User: The target is a cyanobacterial family 19 glycoside hydrolase domain: MARLERFAPHINATLTEFEINTPLRRAHFLAQLAHESGEFNYVEEIASGAAYEGRTDLGNTQPGDGRRFKGRGLIQITGYFNYRACGDALGIDLVQQPHLLSRDDLACRSAGWFWDWQQINRAADADDVEWVTYVINGGYNGFRDRVTKLAAAKAAFGLA

The starting binder is a nanobody: QVQLQESGGGVVGPGGSLRLACAFSGRPLRNYIVAWFRQTPGEERDFVAAILGSGEVTSYGDFVEGRFTITRDNAKNTVNLQMNFLKPEDTADYYCAATEPGVKGGGYAYWGQGTQVTVSS

The two are predicted to dock like this:
């Protein structure tokens, strides 16, 4: 995909940084990113983030936190807790500068960070798209699309 | 399959301390956000504290005012709430809760049964 080429150098660096380093791991990772980013179409949620105000499960306890910490990056990191934890791990103050997650390099690295933090390689190694989806989504929204994208990614890496 | 069980509640005098524990079973704690809430009769649940990941990121309700500390022990699969300088207003049922996973937060899907804290006046 032409939009995937925009991110390719940053995706490749992310795959190395976070040990997403088998064809099967790569296929699962790319399928989920493609789903979450609208096929690499956007790195910032279109909605304002108002729906996330007051969400204590996201750590959005201060006025404006929902808007400040709306979904950004290829995997759509959302909420104060995730921005803070991601920033701490990457050595970048994402709480002070949340817009940086929309930068091409950090849009990729944040996805790799979440994948690694949640140990999703274990689910990918089991080829368990249901488990991968659950950990990323908290449910199964768009599951059929993720399975379709996984099949395409597997074919691209010579797995099917 | 995920289950939460609170312990450590009791009766203390004003200015006293209690340590609540939330035992987490069924899944590894590290993948979840765990929070404490409290509820007085006739009131909505109030957010007390939450902790993410390996215990590095926390948040507290405004009324806590530095008196409570949330910690987690992933090896023991527990989350603890150290409550110091307790006031009669802290009297409530205390509940631990855990989210579903997910990049957009999963909401609090799992709840314990509660443990009573009474601060006598």
């Amino acid at each position: 995909m032409a939009r995937l080429e925009r991110f390719a150098p940053h995706i490749n660096a992310t795959l190395t940084e976070f040990e997403i380093n088998t064809p099967l791991r790569r296929a699962h990772f790319l399928a989920q990113l493609a789903h979450e980013s609208g096929e690499f179409n956007y790195v910032e949620e279109i909605a304002s983030g108002a729906a996330y105000e007051g969400r204590t499960d996201l750590g959005n306890t201060q006025p404006g936190d929902g808007r400040r910490f709306k979904g950004r990056g290829l995997i759509q990191i959302t909420g104060y807790f995730n921005y803070r934890a991601c920033g701490d791990a990457l050595g970048i103050d994402l709480v002070q500068q949340p817009h940086l997650l929309s930068r091409d390099d950090l849009a990729c690295r944040s996805a790799g960070w979440f994948w690694d933090w949640q140990q999703i390689n274990r689910a990918a190694d089991a080829d368990d798209v249901e488990w991968v989806t659950y950990v990323i989504n908290g449910g199964y929204n768009g599951f059929r699309d993720r399975v379709t994208k996984l099949a395409a990614a597997k074919a691209a890496f010579g797995l099917a | 399959q995920v289950q939460l069980q609170e312990s450590g509640g009791g009766v203390v005098g004003p200015g006293g301390s209690l340590r609540l524990a939330c035992a987490f079973s069924g899944r590894p704690l590290r993948n979840y956000i765990v929070a404490w809430f409290r509820q007085t009769p006739g009131e909505e649940r109030d957010f007390v504290a939450a902790i993410l990941g390996s215990g590095e990121v926390t948040s507290y309700g405004d009324f806590v005012e530095g008196r409570f500390t949330i910690t987690r022990d992933n090896a023991k699969n527990t989350v603890n709430l150290q409550m110091n300088f307790l006031k009669p207003e802290d009297t409530a049922d205390y509940y631990c809760a855990a989210t579903e996973p997910g990049v957009k937060g999963g909401g609090y899907a799992y709840w314990g049964q509660g443990t009573q804290v009474t601060v006598s006046s």

How does it sit?

Advisor: All structures here are computed, not measured, as is every judgment of whether binding rises, falls or holds. Numbering is sequential along each chain, not an antibody scheme.

The binder's Ile33, Ala50, Leu52, Val57 and Ser59 gather around target Phe81. In CDR3, Val103 rests against target Ile75 and Phe114, while Tyr108 holds target Thr56 and Asp57. CDR1 reaches target Trp117 through Gln119. Each variant is compared with the working design, the best so far.

User: Quick sanity check on V57Y, T58M and Y108H: gain, loss, or wash?

Advisor: A large predicted loss. In CDR2, Tyr57 gives up valine's contacts with target Phe81, Arg84 and Ala85 for Ala89, though Met58's backbone bonds to target Arg84. His108 loses tyrosine's hydrogen bonds to target Thr56 and Asp57. Either loss could be responsible.

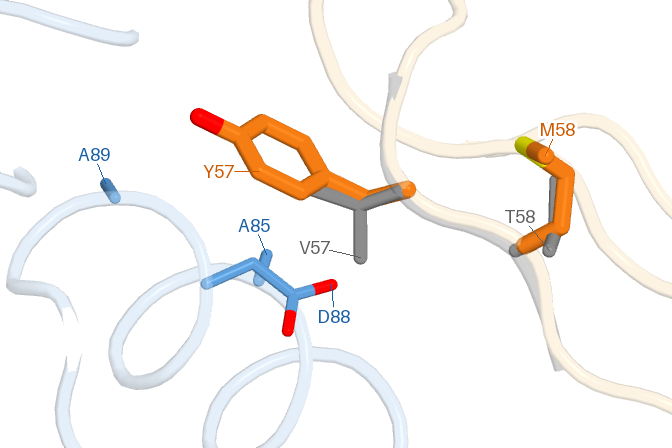
V57Y and T58M near target Ala85, Asp88 and Ala89, old binder overlaid on the new pose, with old side chains gray, new ones orange and target residues blue. These views use one predicted model apiece and draw its polar contacts as dashes; a bond that most other predictions lack is treated as absent in the text.

User: Say whether I33R with P101F hurts or helps binding.

Advisor: It is predicted to hurt badly. Ile33 in CDR1 had touched target Phe81, and Pro101 in CDR3 target Tyr134 and Val135. The variant cannot be placed reliably, so a charge clashing with a hydrophobic patch is only a guess.

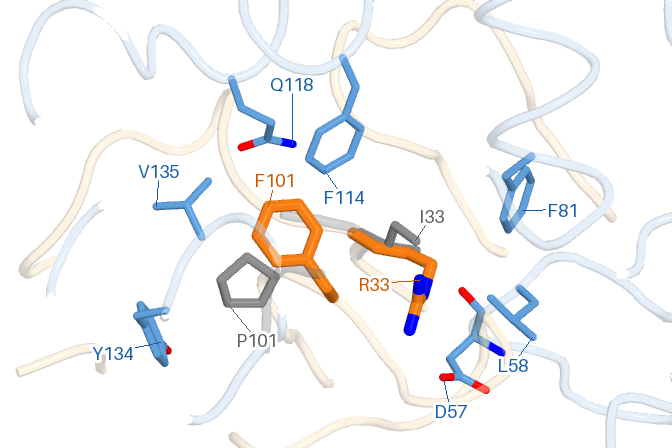
P101F and I33R overlaid on the earlier pose, near target Phe81, Tyr134 and Val135.

User: Suppose A50L and G102N were introduced. What would happen?

Advisor: Predicted binding weakens sharply, and no dependable pose emerges. Ala50 had sat against target Phe81, and Gly102 had bonded backbone to backbone with target Val135. Both replacements add bulk, so crowding at either site is possible.

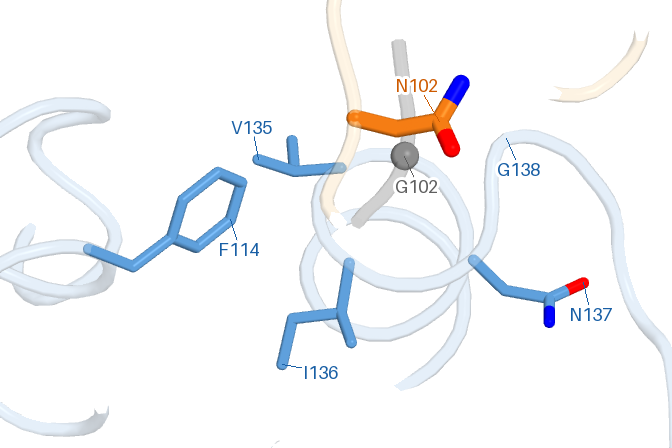
G102N near target Val135, Ile136 and Asn137.

User: Is L52F with Y108D neutral?

Advisor: No, it's computed to be very detrimental. Phe52 keeps target Phe81 but trades Trp117 for Arg84 and Ala85. Asp108 loses the hold on target Thr56 and Asp57, where an acid may be repelled by the target's own.

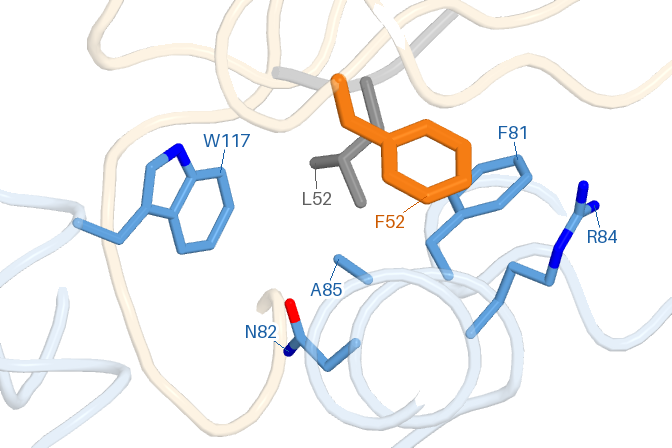
L52F near target Phe81, Arg84, Ala85 and Trp117.

User: E56W, G102Y and K104L: gain, loss, or wash?

Advisor: A heavy predicted loss. Binder position 56, previously without a steady partner, now touches target Arg84. Tyr102 swaps the backbone bond with target Val135 for one with Asn82, and Leu104 adds contact with target Tyr52. Binder Glu100 loses its bond to target Tyr134, but the contacts hardly explain so large a drop.

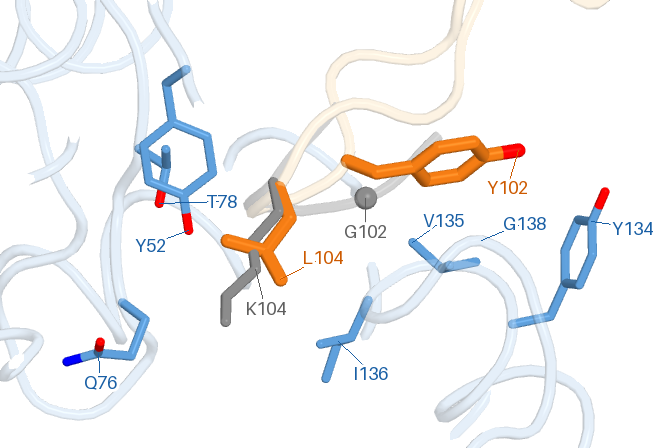
G102Y and K104L near target Tyr52, Thr78 and Val135.

User: Do V103L, G105R and G107I hurt or help?

Advisor: They hurt greatly in the prediction, leaving the pose uncertain. Val103 had combined hydrophobic contacts with backbone bonds to target Asn82 and Ile136, Gly107's backbone had bonded to target Asp57, and Gly105 only skimmed the surface. This stretch of CDR3 may lack room for the larger residues.

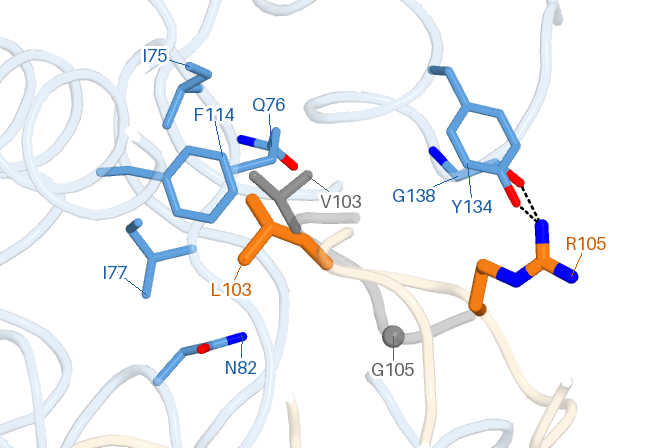
V103L and G105R near target Ile75, Phe114 and Gly138.

User: What would happen with T99V and E100R?

Advisor: Binding is expected to improve, and this becomes the working design. Val99 loosens threonine's contact with target Asp57. Glu100 had bonded to target Tyr134; Arg100 instead bonds to the side chain and backbone of target Gln118 and leans on Val135. Arginine's reach and hydrogen-bond donors plausibly help, though neither mutation is tested alone.

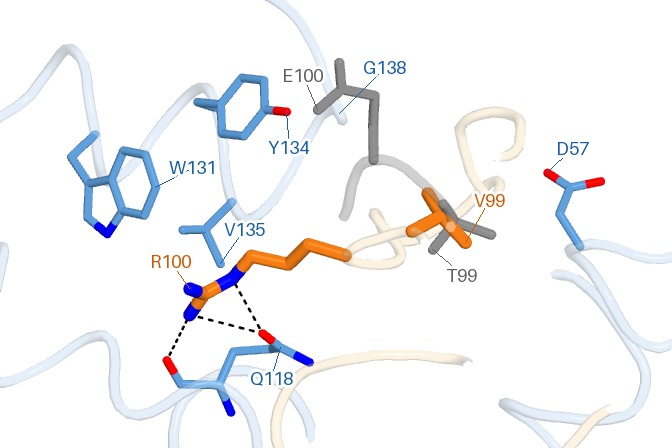
E100R and T99V near target Asp57, Gln118 and Val135.

User: Are I33F, R100Y and P101L neutral together?

Advisor: No, predicted binding falls steeply. Phe33 spreads from target Phe81 onto Ala85 and Trp117, while Leu101 leaves target Trp117 for Phe81 and Asn82. Tyr100 drops arginine's bonds to target Gln118. The added hydrophobic contact apparently fails to compensate.

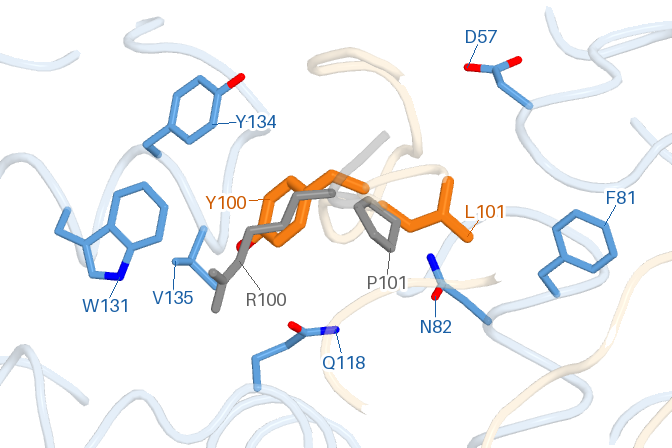
P101L and R100Y near target Phe81, Gln118 and Val135.

User: Quick check on A50G with L52D: gain, loss, or wash?

Advisor: A large computed loss. Gly50 lacks the methyl that met target Phe81, and Asp52 keeps Phe81 but loses Trp117, as do CDR1's hydrogen bonds. Less nonpolar cover and a charge beside these aromatic rings probably suit them poorly.

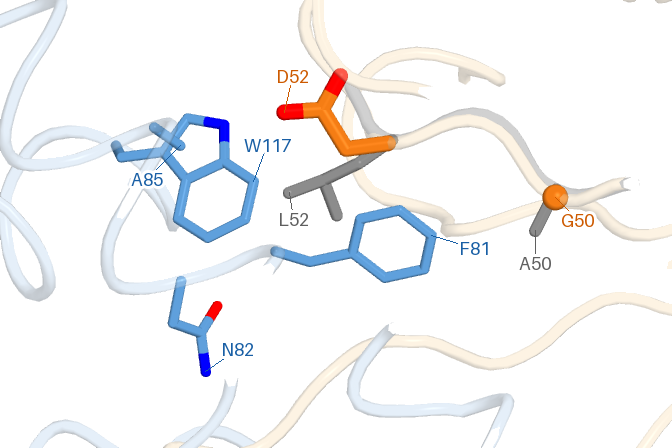
L52D and A50G near target Phe81 and Trp117.

User: Say whether V57I with S59N hurts or helps.

Advisor: Neither, by prediction, so the working design stays. Ile57 meets target Phe81, Arg84 and Ala85 just as valine does. Asn59 keeps serine's bond to target Thr61 and adds one to the backbone of target Gly59, but binder Phe47 loses contact with that threonine.

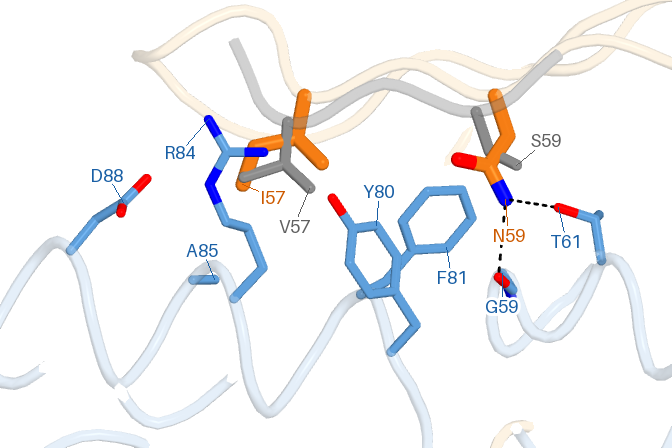
V57I and S59N near target Gly59, Thr61, Phe81 and Arg84.

User: Suppose A50V and G105Y went in?

Advisor: Modelled binding weakens greatly. Val50 still touches target Phe81, and Tyr105 settles on target Asn137, which glycine only brushed. However, CDR1 loses bonds to target Trp117, and binder Val57 leaves target Ala85. Extra bulk at either site may displace these neighbours.

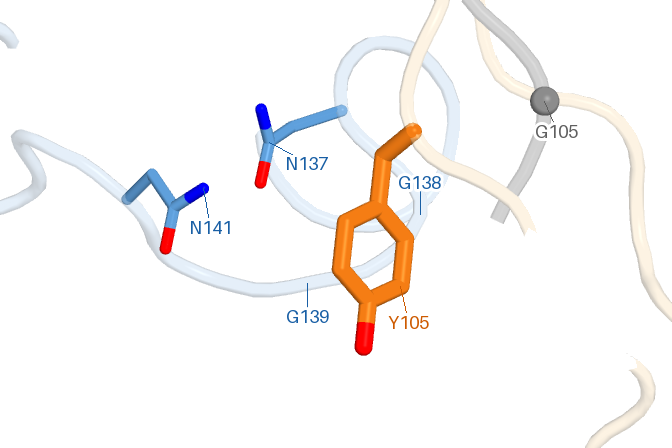
G105Y near target Asn137 and Gly138, old binder overlaid on the new pose.

User: Is the set G55N, V57T and Y108F neutral?

Advisor: No, it's predicted to be detrimental. Asn55 only grazes the target. Thr57 bonds to target Asp88 but loses Phe81 and Ala85. Phe108 still lies against target Thr56 and Asp57, without the hydrogen bond to Thr56's backbone. Keeping that ring may be why the drop is milder than in the earlier variants replacing Tyr108.

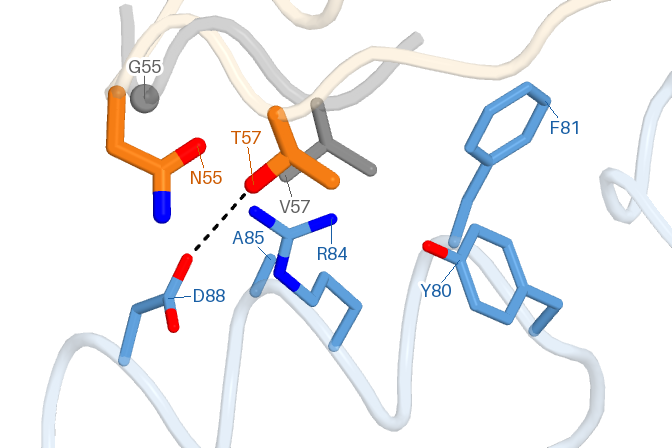
V57T and G55N near target Phe81, Ala85 and Asp88.

User: V57I, P101M and G106R: gain, loss, or wash?

Advisor: A predicted gain, and all three enter the working design. Ile57 keeps valine's partners, and Met101 touches target Trp117 as proline did. Arg106 retains the backbone bond to target Asp57 while adding bonds to the backbone of target Tyr134 and Val135, plus contact with Gly138. That bridge is the likeliest cause, though it isn't isolated.

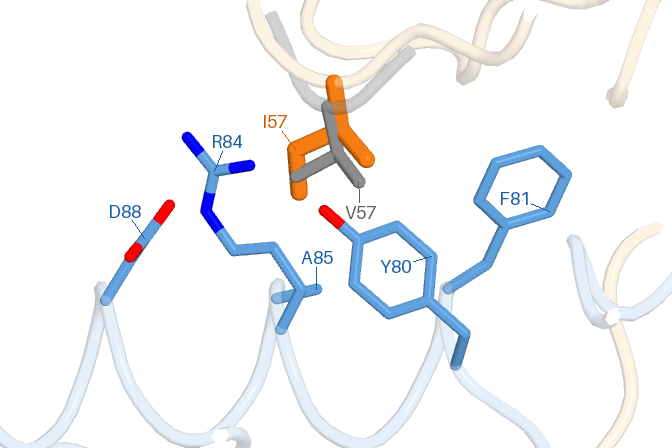
V57I near target Phe81, Arg84 and Ala85.

User: Do I57T, S59T and R100K hurt or help?

Advisor: They're expected to hurt. Thr57 trades target Ala85 for Tyr80. Thr59 touches more surface but loses serine's bond to target Thr61. Lys100 stays on target Val135 without arginine's bond to Gln118, and binder Lys104 loses its salt bridge to target Glu45. Those polar losses may outweigh the new contacts.

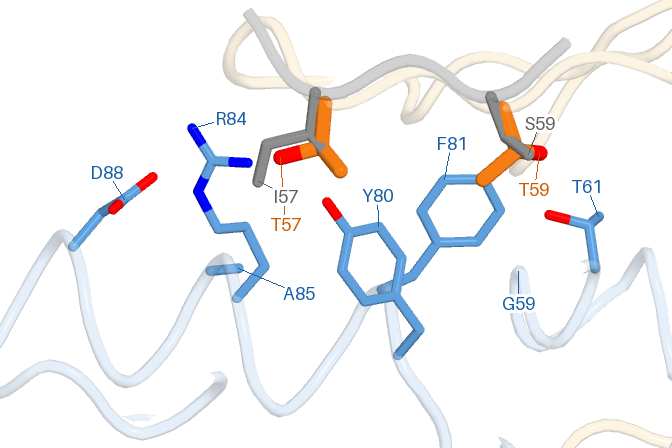
I57T and S59T near target Thr61, Tyr80 and Phe81.

User: What would I57L, G107D and Y108R do?

Advisor: Predicted binding drops sharply, and the binder shifts position. Leu57 loses target Phe81, Asp107's backbone bond moves from target Asp57 to Arg55, and Arg108 scarcely reaches Asp57. An opposite charge seems no substitute for tyrosine's fit, although the shift blurs the blame.

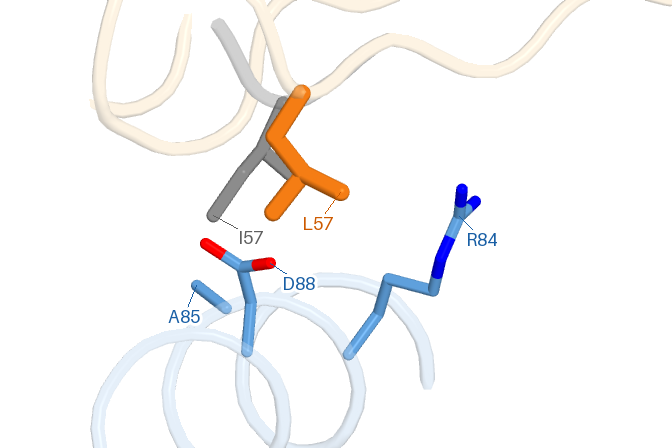
I57L near target Arg84, Ala85 and Asp88, old binder overlaid on the new pose.

User: Is T58I with G102T neutral?

Advisor: Yes, about neutral in the prediction, so neither is kept. Binder position 58 remains marginal to the interface. Thr102 preserves the backbone bond to target Asn82 that glycine now makes, and adds contact with Val135 and Gly138, while binder Lys104's salt bridge is lost. So position 102 appears able to take a small side chain.

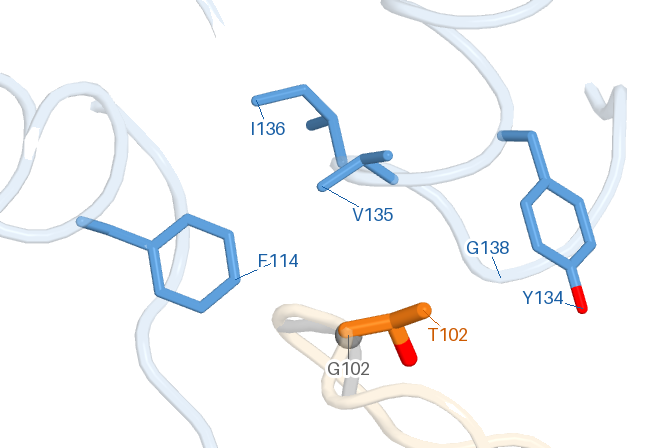
G102T near target Val135, Ile136 and Gly138.

User: Quick check on G55D with K104R: gain, loss, or wash?

Advisor: A computed gain, and both join the working design. Asp55 only skims target Ala85 and Trp117. Arg104 gives up lysine's contact with target Thr78 but keeps the Glu45 salt bridge and adds hydrogen bonds to target Tyr52 and Gln76. Its broad guanidinium group can serve several partners at once, which probably contributes.

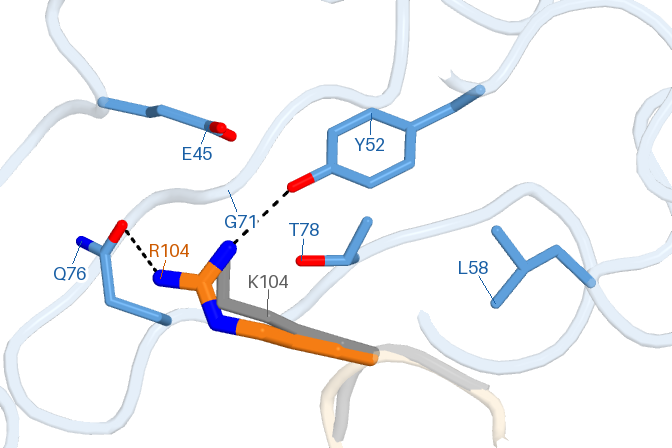
K104R near target Glu45, Tyr52 and Gln76.

User: Say whether I33L, R100Y and G102E hurt or help.

Advisor: They're predicted to hurt. Leu33 keeps target Phe81 and adds Asp57, while Glu102 keeps the backbone bond to target Asn82 and touches Asn137 and Gly138. Tyr100 lies against target Gln118, Trp131 and Val135 but lacks arginine's hydrogen bond, and binder Arg106 loses its bond to target Asp57. Again, broader contact seems not to repay lost bonds.

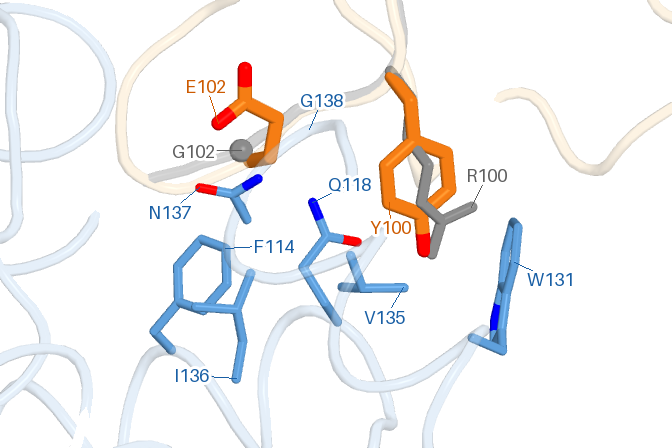
G102E and R100Y near target Gln118, Trp131 and Gly138.

User: Which design is best overall, and what does this target want?

Advisor: The best carries G55D, V57I, T99V, E100R, P101M, K104R and G106R: QVQLQESGGGVVGPGGSLRLACAFSGRPLRNYIVAWFRQTPGEERDFVAAILGSDEITSYGDFVEGRFTITRDNAKNTVNLQMNFLKPEDTADYYCAAVRMGVRGRGYAYWGQGTQVTVSS

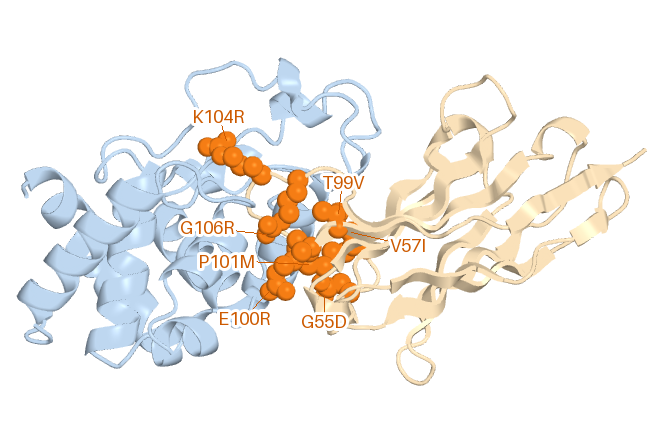
The whole final complex, target pale blue and binder pale orange, with side chains that differ from the start as orange spheres.

It is predicted to bind far better than the start, with a confidently modelled interface. Because mutations came in groups, individual preferences remain inferences.

Around target Phe81 and Trp117, the predictions favor a close hydrophobic fit from binder Ile33, Ala50, Leu52 and valine or isoleucine at 57. In CDR3, they favor Val103 against target Ile75, Phe114 and Ile136, a small residue at 102, and Gly107 and Tyr108 at target Thr56 and Asp57.

At the polar sites they favor long hydrogen-bond donors: binder Arg100 for target Gln118, Arg104 for target Glu45, Tyr52 and Gln76, and Arg106 for the backbone of target Tyr134 and Val135.

They argue against resizing Ala50, placing charges or aromatic bulk around target Phe81, enlarging Gly105 or Gly107, replacing Tyr108, and trading those arginines' hydrogen bonds for broader surface contact.